Student: The target is an ester cyclase from Chloroflexota: MSIEENKNIVRRYQEAYNNCDFDALAELVSADVLTPNIIAGMPSGLEGAKVVHQTTLIGMPDYHTNIEDLIAKGDKVVARVTMTGTHTGNFWGIPATGKRVNLTGIYIVRIANGKIVEHWGEENGMIVIKQLGFKTRLEPISE

The starting design is a 67-residue minibinder: SAAEIRRILDSESSEEGERILKPYSRMLGRPVAKAKLIRVDGQPVIVLGLADENGNITSALIIEREQ

Predicted structure:
Amino acid sequence: MSIEENKNIVRRYQEAYNNCDFDALAELVSADVLTPNIIAGMPSGLEGAKVVHQTTLIGMPDYHTNIEDLIAKGDKVVARVTMTGTHTGNFWGIPATGKRVNLTGIYIVRIANGKIVEHWGEENGMIVIKQLGFKTRLEPISE
Amino acid sequence: SAAEIRRILDSESSEEGERILKPYSRMLGRPVAKAKLIRVDGQPVIVLGLADENGNITSALIIEREQ
Repeated sequence: MSIEENKNIVRRYQEAYNNCDFDALAELVSADVLTPNIIAGMPSGLEGAKVVHQTTLIGMPDYHTNIEDLIAKGDKVVARVTMTGTHTGNFWGIPATGKRVNLTGIYIVRIANGKIVEHWGEENGMIVIKQLGFKTRLEPISE
Repeated sequence: SAAEIRRILDSESSEEGERILKPYSRMLGRPVAKAKLIRVDGQPVIVLGLADENGNITSALIIEREQ
């Protein structure tokens, strides 16, 4: 697969997520996709990725990811992304605040045989906490 | 206080607490060993027990509404 074909797979992957097109995702992502940085306790493979997305949409039904950059080399594609949403539902345990979020992230995928076979992603989740109107403090708790 | 925080973290886990735990370990880049959602004056407060390399909870991250 060419670098441009691999980038197009990632564009279609992101579009499928944004449209909740799980049939398209099944064509673009291996059922056994490796997701080493997925939230702990999720099912393996594509099923776990779907659960994460669906759970996020409960809290922010308009959650949307934009690709800002794509960089490809060999069998890997790196996407720099921005994500937006409005916190109108229960977001991972946090009751609705009505606040809008805008955060950034990066993901790296490995492509084999025209499918995504590995996905590693990272985003600055602490920015979301502040945007939702929360403050944080770190407390030592020694005996 | 540290004693009060320890007492909150040592309470029995709930299904709600386990659901809250799942995203925060990744978000923080640190092992979160316990997560509790409590209410103070009707406002949600999230208490995260942070583990060291041995799995011992040595600090807590308190997440609460700004006034």

Where do they meet?

Tutor: The binder's third strand pairs with the target's Lys135 to Ile141. Its first helix covers the target's Ile141, and its second lies against the target's Ile39, Trp92, Met126 and Ile129. Every structure and verdict on binding here is computed, not measured.

Student: Is predicted binding better or worse with the binder's Ile20 to Leu and Lys22 to Glu?

Tutor: Better, most likely, and this becomes the current lead. Both second-helix positions only grazed the target; now Leu20 rests on its Trp92 and Gly93, and Glu22 on its Met42 and Pro43. The binder's Tyr24 and Arg26 switch partners, hydrogen-bonding to the target's backbone at Trp92 and Pro43 respectively. The helix seems better seated, though neither change can take sole credit.

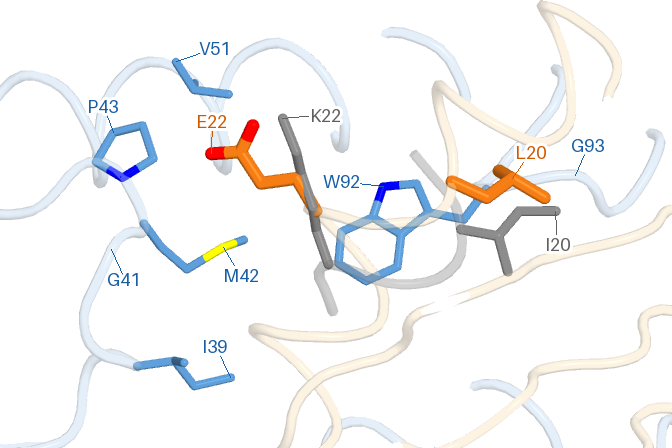
Ile20 to Leu and Lys22 to Glu (old side chains gray, new orange) near the target's Met42, Pro43 and Trp92 (blue). In every panel, a dashed line is a polar contact in that particular model; only those that persist from model to model count as bonds in the text.

Student: How does Leu20 to Val with Leu61 to Arg compare?

Tutor: Its predicted affinity falls far short. The shorter Val20 keeps the target's Trp92 but loses Gly93. Arg61, on the third strand, still meets the target's Thr136 and Leu138, perhaps putting charge where a hydrophobic group fits better.

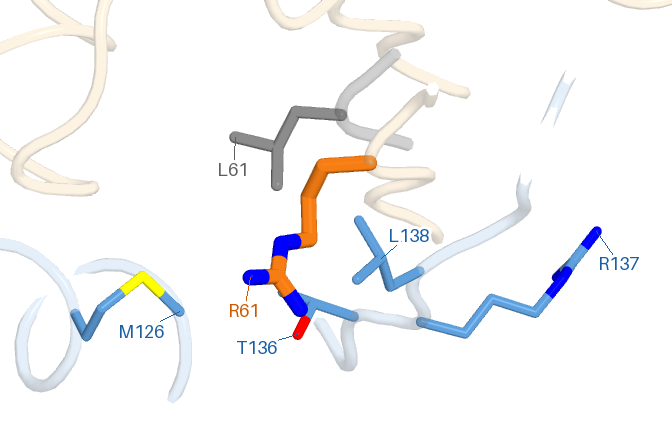
Leu61 to Arg beside the target's Thr136 and Leu138.

Student: Do Tyr24 to Trp and Ala60 to Ser weaken or strengthen the modelled association?

Tutor: They weaken it greatly. Trp24 keeps its hydrogen bond but leans on the target's Ile94 and Ile129 instead of Trp92. Ser60 preserves strand pairing and adds contact with the target's Ile141. The larger ring may displace the helix, since the binder's Met27 leaves the target's Trp92 and Met126.

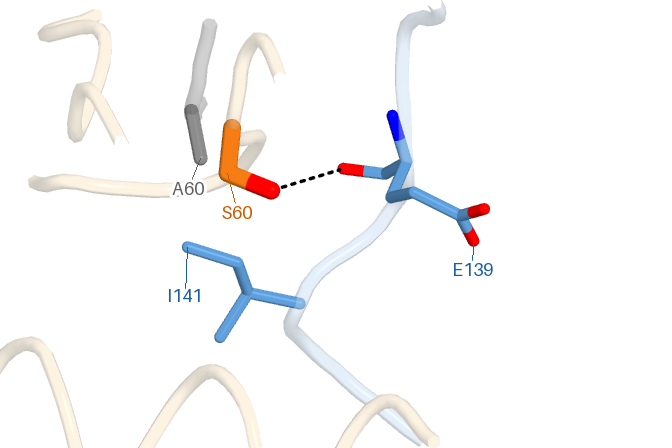
Ala60 to Ser near the target's Glu139 and Ile141.

Student: Does predicted binding rise after Glu64 to Trp and Arg65 to Gln?

Tutor: No, it falls sharply. Gln65 still lies against the target's Phe134. Trp64 touches more of the target's strand but cannot keep the salt bridge to its Arg137, a plausible cost. The binder's Tyr24 and Arg26 also lose their hydrogen bonds.

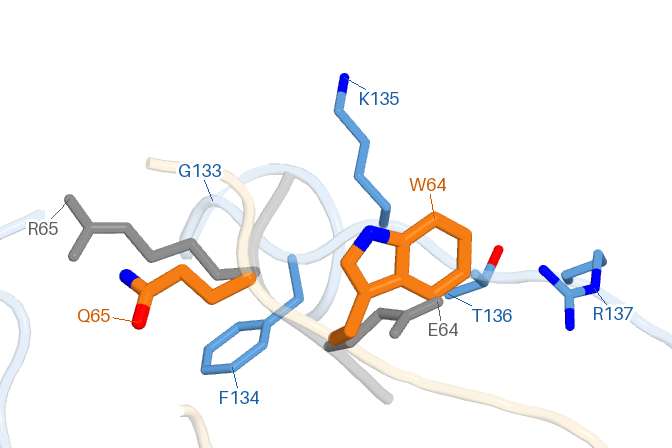
Glu64 to Trp and Arg65 to Gln along the target's Phe134, Lys135 and Arg137.

Student: Can Arg30 to Ile, Lys34 to Arg and Arg65 to Lys out-bind the current lead?

Tutor: No, they tie in the prediction and are not kept. Loop position 30 still only brushes the target's Ile39, and first-strand position 34 has no lasting contact. Lys65, long and positive like arginine, stays on the target's Phe134.

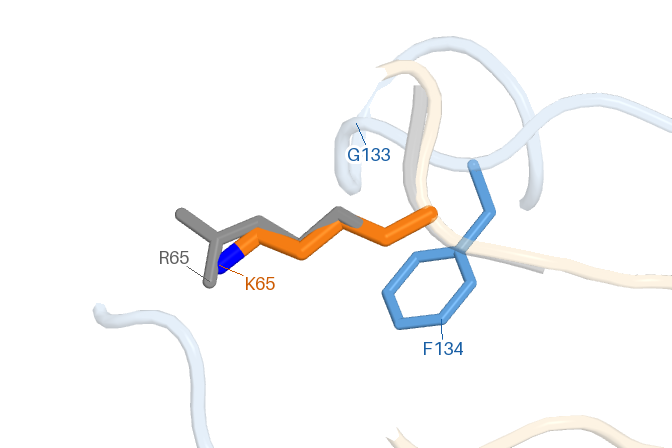
Arg65 to Lys beside the target's Gly133 and Phe134.

Student: Better or worse with Glu22 to Asp and Leu61 to Glu?

Tutor: Worse, the model suggests. The shorter Asp22 moves from the target's Met42 and Pro43 to Ile39 and Ala40. Glu61 adds a hydrogen bond to the target's Thr136, but again places charge against Leu138, which may be costly.

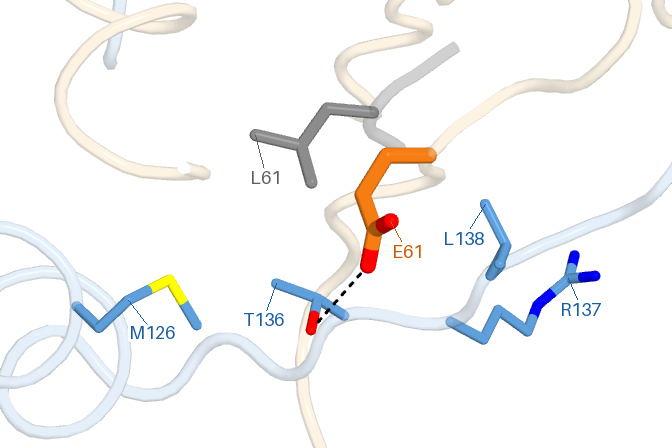
Leu61 to Glu near the target's Thr136 and Leu138.

Student: How do Arg30 to Ile, Thr58 to Val and Arg65 to Lys compare?

Tutor: They match the current lead closely in predicted affinity, so it stays. Positions 30 and 65 behave as before. Position 58 pairs with the target's Ile141 through its backbone, which valine, similar in shape to threonine, does too.

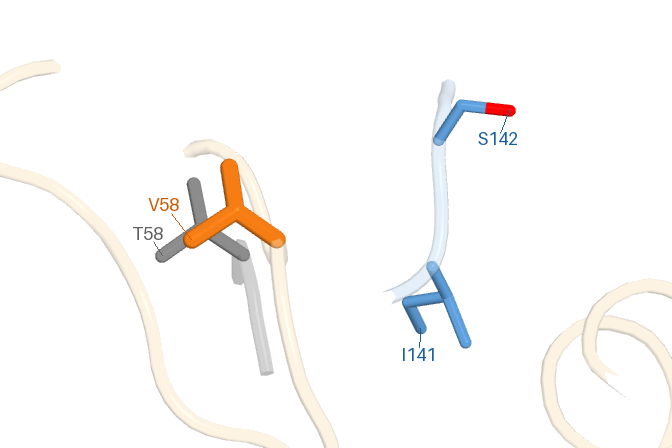
Thr58 to Val beside the target's Ile141 and Ser142.

Student: Do Leu50 to His and Arg65 to Tyr weaken or strengthen the association?

Tutor: They weaken it greatly in the prediction, which finds no reliable arrangement for the complex. Leu50, on the second strand, only grazed the target's Leu138, so polar histidine might disturb the binder's own fold. A rigid ring at 65 might also fit poorly against the target's Phe134.

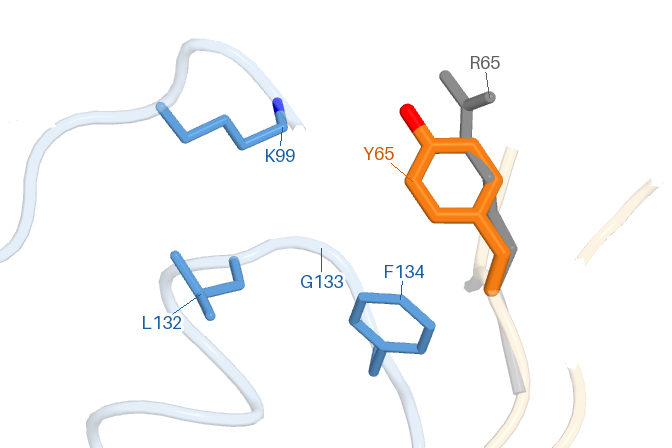
Arg65 to Tyr near the target's Gly133 and Phe134.

Student: Does binding rise after Gly29 to Ile and Glu66 to Leu?

Tutor: No, it is predicted to drop steeply. Leu66 keeps its backbone bond to the target's Gly133 and adds packing, but the binder's Leu20 and Tyr24 leave the target's Trp92. Ile29 loses a faint touch on the target's Ile39; the loop after the second helix may need glycine's flexibility.

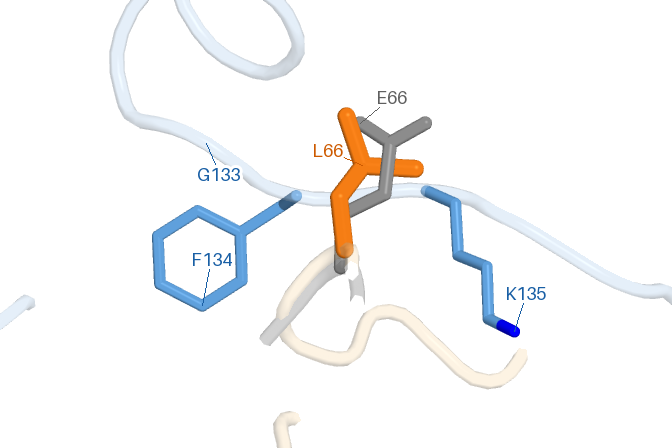
Glu66 to Leu beside the target's Gly133, Phe134 and Lys135.

Student: Can Arg6 to Tyr, Leu28 to Val and Arg65 to Leu out-bind the current lead?

Tutor: No, the predicted binding falls short. Val28 and Leu65 still reach the target's Met126 and Phe134 respectively. In the first helix, Tyr6 gives up arginine's hydrogen bond to the target's Ile141 and hardly meets it, possibly loosening that end.

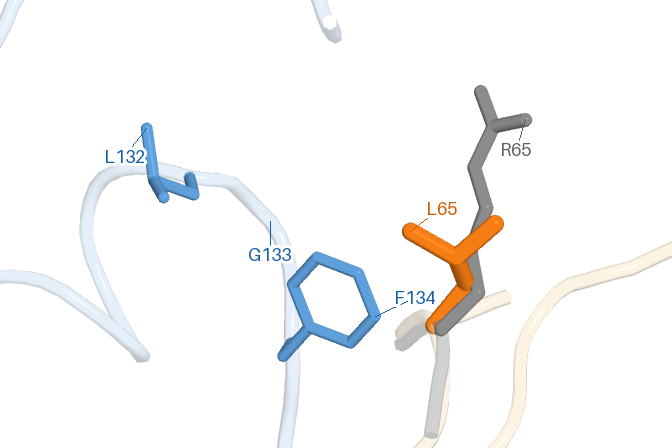
Arg65 to Leu near the target's Leu132 and Phe134.

Student: Is predicted binding better or worse with Ala60 to Gly and Glu66 to Asn?

Tutor: Most likely neither, so the current lead stands. Both keep their backbone bonds, to the target's Glu139 and Gly133 respectively, which may be why they are tolerated. Asn66 also touches the target's Phe134 and Lys135, without evident benefit.

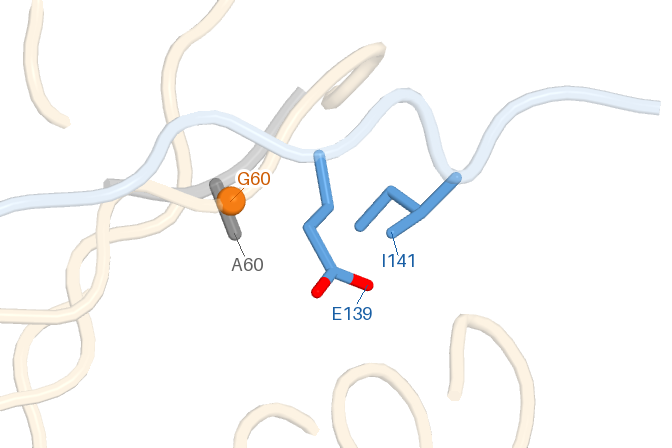
Ala60 to Gly near the target's Glu139 and Ile141.

Student: How do Arg26 to Pro, Leu28 to Arg and Ile62 to Phe compare?

Tutor: They fall far short in predicted affinity, with no trustworthy placement of the binder. Arg26 lay on the target's Met42, Pro43 and Val52, Leu28 on its Met126, and Ile62 on its Arg137. Proline can break a helix, and charge suits methionine poorly, but the three effects cannot be separated.

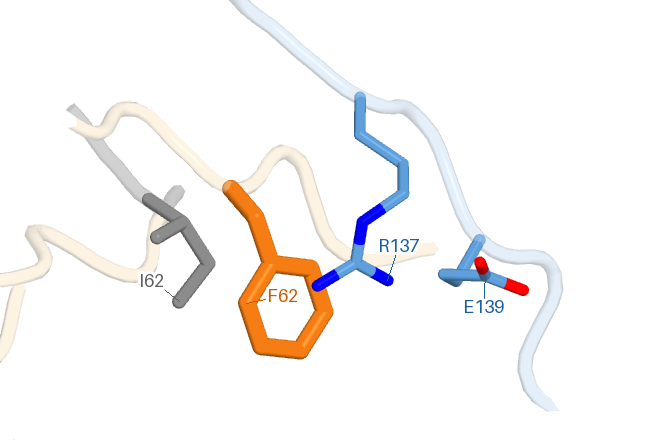
Ile62 to Phe near the target's Arg137 and Glu139.

Student: Do Ile5 to Pro and Pro31 to Phe weaken or strengthen the modelled association?

Tutor: They weaken it. Ile5 covered the target's Glu139 and Ile141, whereas Pro5 only skims Glu139. The neighboring Arg6 loses its hydrogen bond, perhaps because proline distorts the first helix. In the binder's loop, Phe31 loses proline's contact with the target's Ile39.

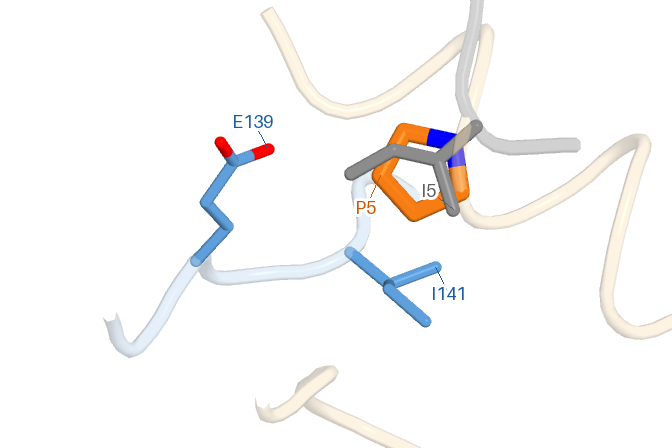
Ile5 to Pro beside the target's Glu139 and Ile141.

Student: Does predicted binding rise after Pro23 to Gln, Lys36 to Arg and Arg65 to Lys?

Tutor: Yes, it rises, and all three enter the current lead. The contacts don't explain why: Gln23 stays on the target's Trp92, Lys65 stays on its Phe134, and first-strand position 36 remains out of steady contact. Removing proline may stabilize the second helix, but no step tests that alone.

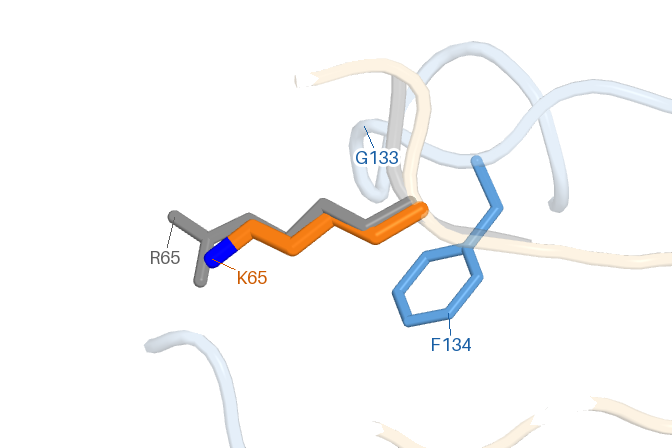
Arg65 to Lys near the target's Gly133 and Phe134.

Student: Can Leu9 to Glu, Glu22 to Phe and Ile62 to Trp out-bind this lead?

Tutor: No, they fall far short in the prediction. Phe22 spreads from the target's Met42 onto Pro43 and Val52, and Trp62 adds a hydrogen bond to its Glu139. However, Glu9 loses a light touch on the target's Ile141, and the binder's Arg6 and Arg26 lose hydrogen bonds. The added bulk and charge may unseat both helices.

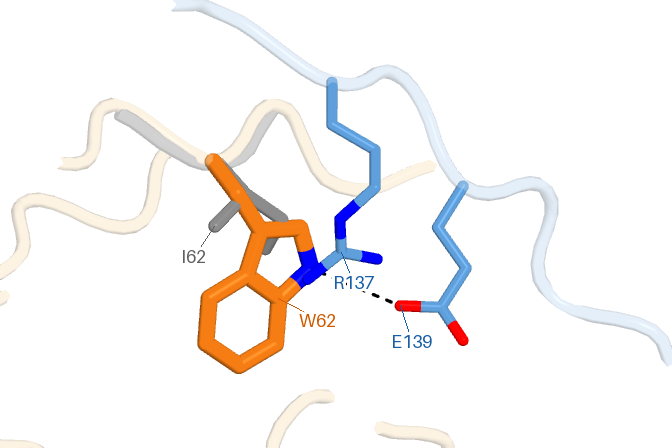
Ile62 to Trp beside the target's Arg137 and Glu139.

Student: Better or worse with Arg30 to Ile, Arg39 to Glu and Thr58 to Val?

Tutor: Worse, according to the prediction. Ile30 still grazes the target's Ile39, the binder's first-strand position 39 has no steady partner, and Val58 keeps its pairing. Elsewhere, the binder's Met27 and Ile46 lose the target's Met126 and Gly93 respectively, for no obvious reason.

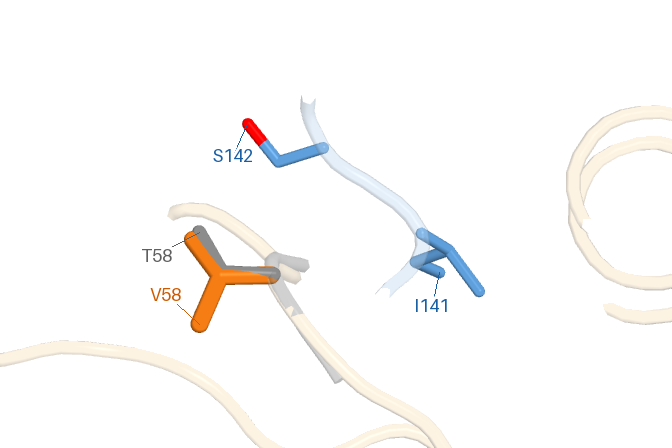
Thr58 to Val near the target's Ile141 and Ser142.

Student: How do just Arg39 to Glu and Thr58 to Val compare?

Tutor: Their predicted affinity closely matches the current lead, which stays. Position 39 remains clear of the target, and Val58 still pairs with its Ile141. That implicates Ile30 in the previous drop, though only in that combination, since it is tolerated in earlier steps.

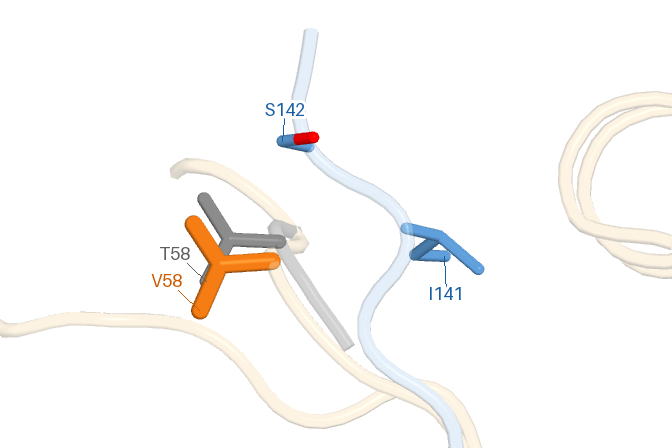
Thr58 to Val alongside the target's Ile141 and Ser142.

Student: Do Ile5 to Leu, Tyr24 to Phe and Glu64 to Tyr weaken or strengthen the modelled association?

Tutor: They weaken it greatly. Leu5 keeps isoleucine's contacts. Phe24, lacking the hydroxyl, loses the bond to the target's Trp92 and shifts to Ile129, while Tyr64 forfeits the salt bridge to its Arg137. Either loss could be responsible.

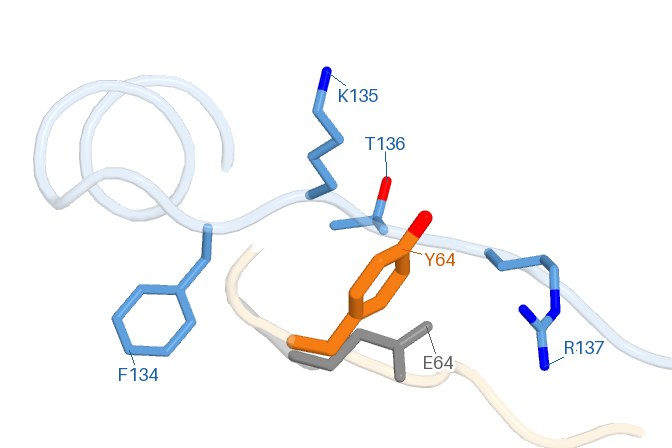
Glu64 to Tyr near the target's Lys135, Thr136 and Arg137.

Student: Does predicted binding rise after Leu21 to Arg and Thr58 to Val?

Tutor: No, it stays flat, and neither is kept. Position 21, in the second helix, has no lasting target contact either way, and Val58 again keeps its backbone pairing.

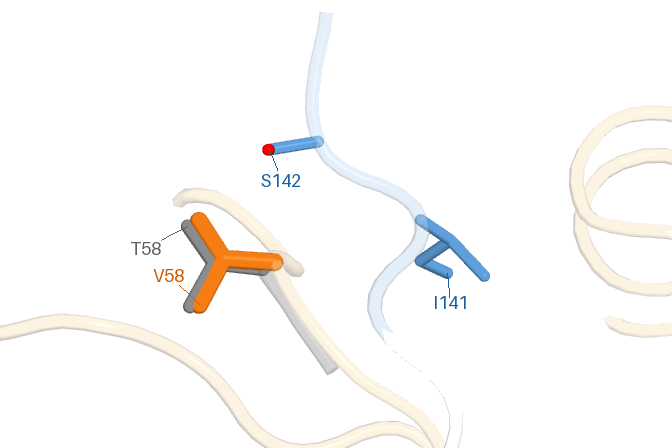
Thr58 to Val next to the target's Ile141 and Ser142.

Student: Which design is best overall?

Tutor: The one carrying Ile20 to Leu, Lys22 to Glu, Pro23 to Gln, Lys36 to Arg and Arg65 to Lys. It has a confidently modelled interface and is predicted to bind far better than the start: SAAEIRRILDSESSEEGERLLEQYSRMLGRPVAKARLIRVDGQPVIVLGLADENGNITSALIIEKEQ

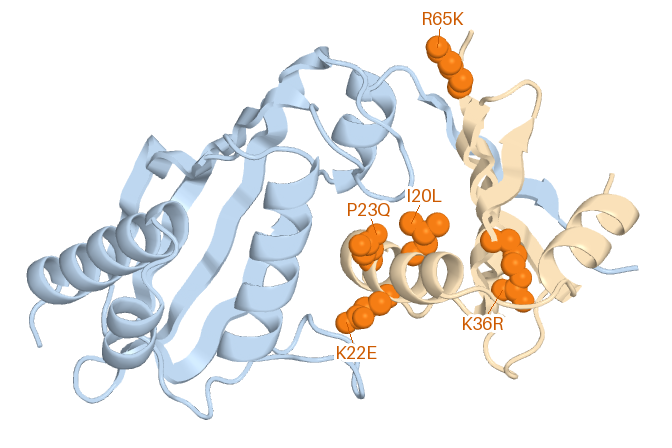
The final complex, with the target pale blue, the binder pale orange and side chains differing from the start as orange spheres.

Student: So what does this target want from a binder?

Tutor: The predictions favor a strand whose backbone pairs with the target's through binder positions 58, 60, 62, 64 and 66. Along it, they favor hydrophobic Leu61 and Ile62, acidic Glu64 opposite the target's Arg137, and a long, positive side chain at 65 over its Phe134. The binder's Ile5 and Arg6 cover the target's Ile141.

They also favor a second helix with Leu20, Gln23, Tyr24 and Met27 around the target's Trp92, Glu22 on its Met42, and Arg26 bonded to its Pro43 backbone. Many weaker designs lose that bond or the Tyr24 packing.

Most changes come in groups, so blame is uncertain, but the predictions argue against helix prolines, charge at 61, replacing Tyr24 or Gly29, and aromatic rings at 62, 64 or 65. Extra contacts seldom appear to repay the loss of an existing hydrogen bond or salt bridge.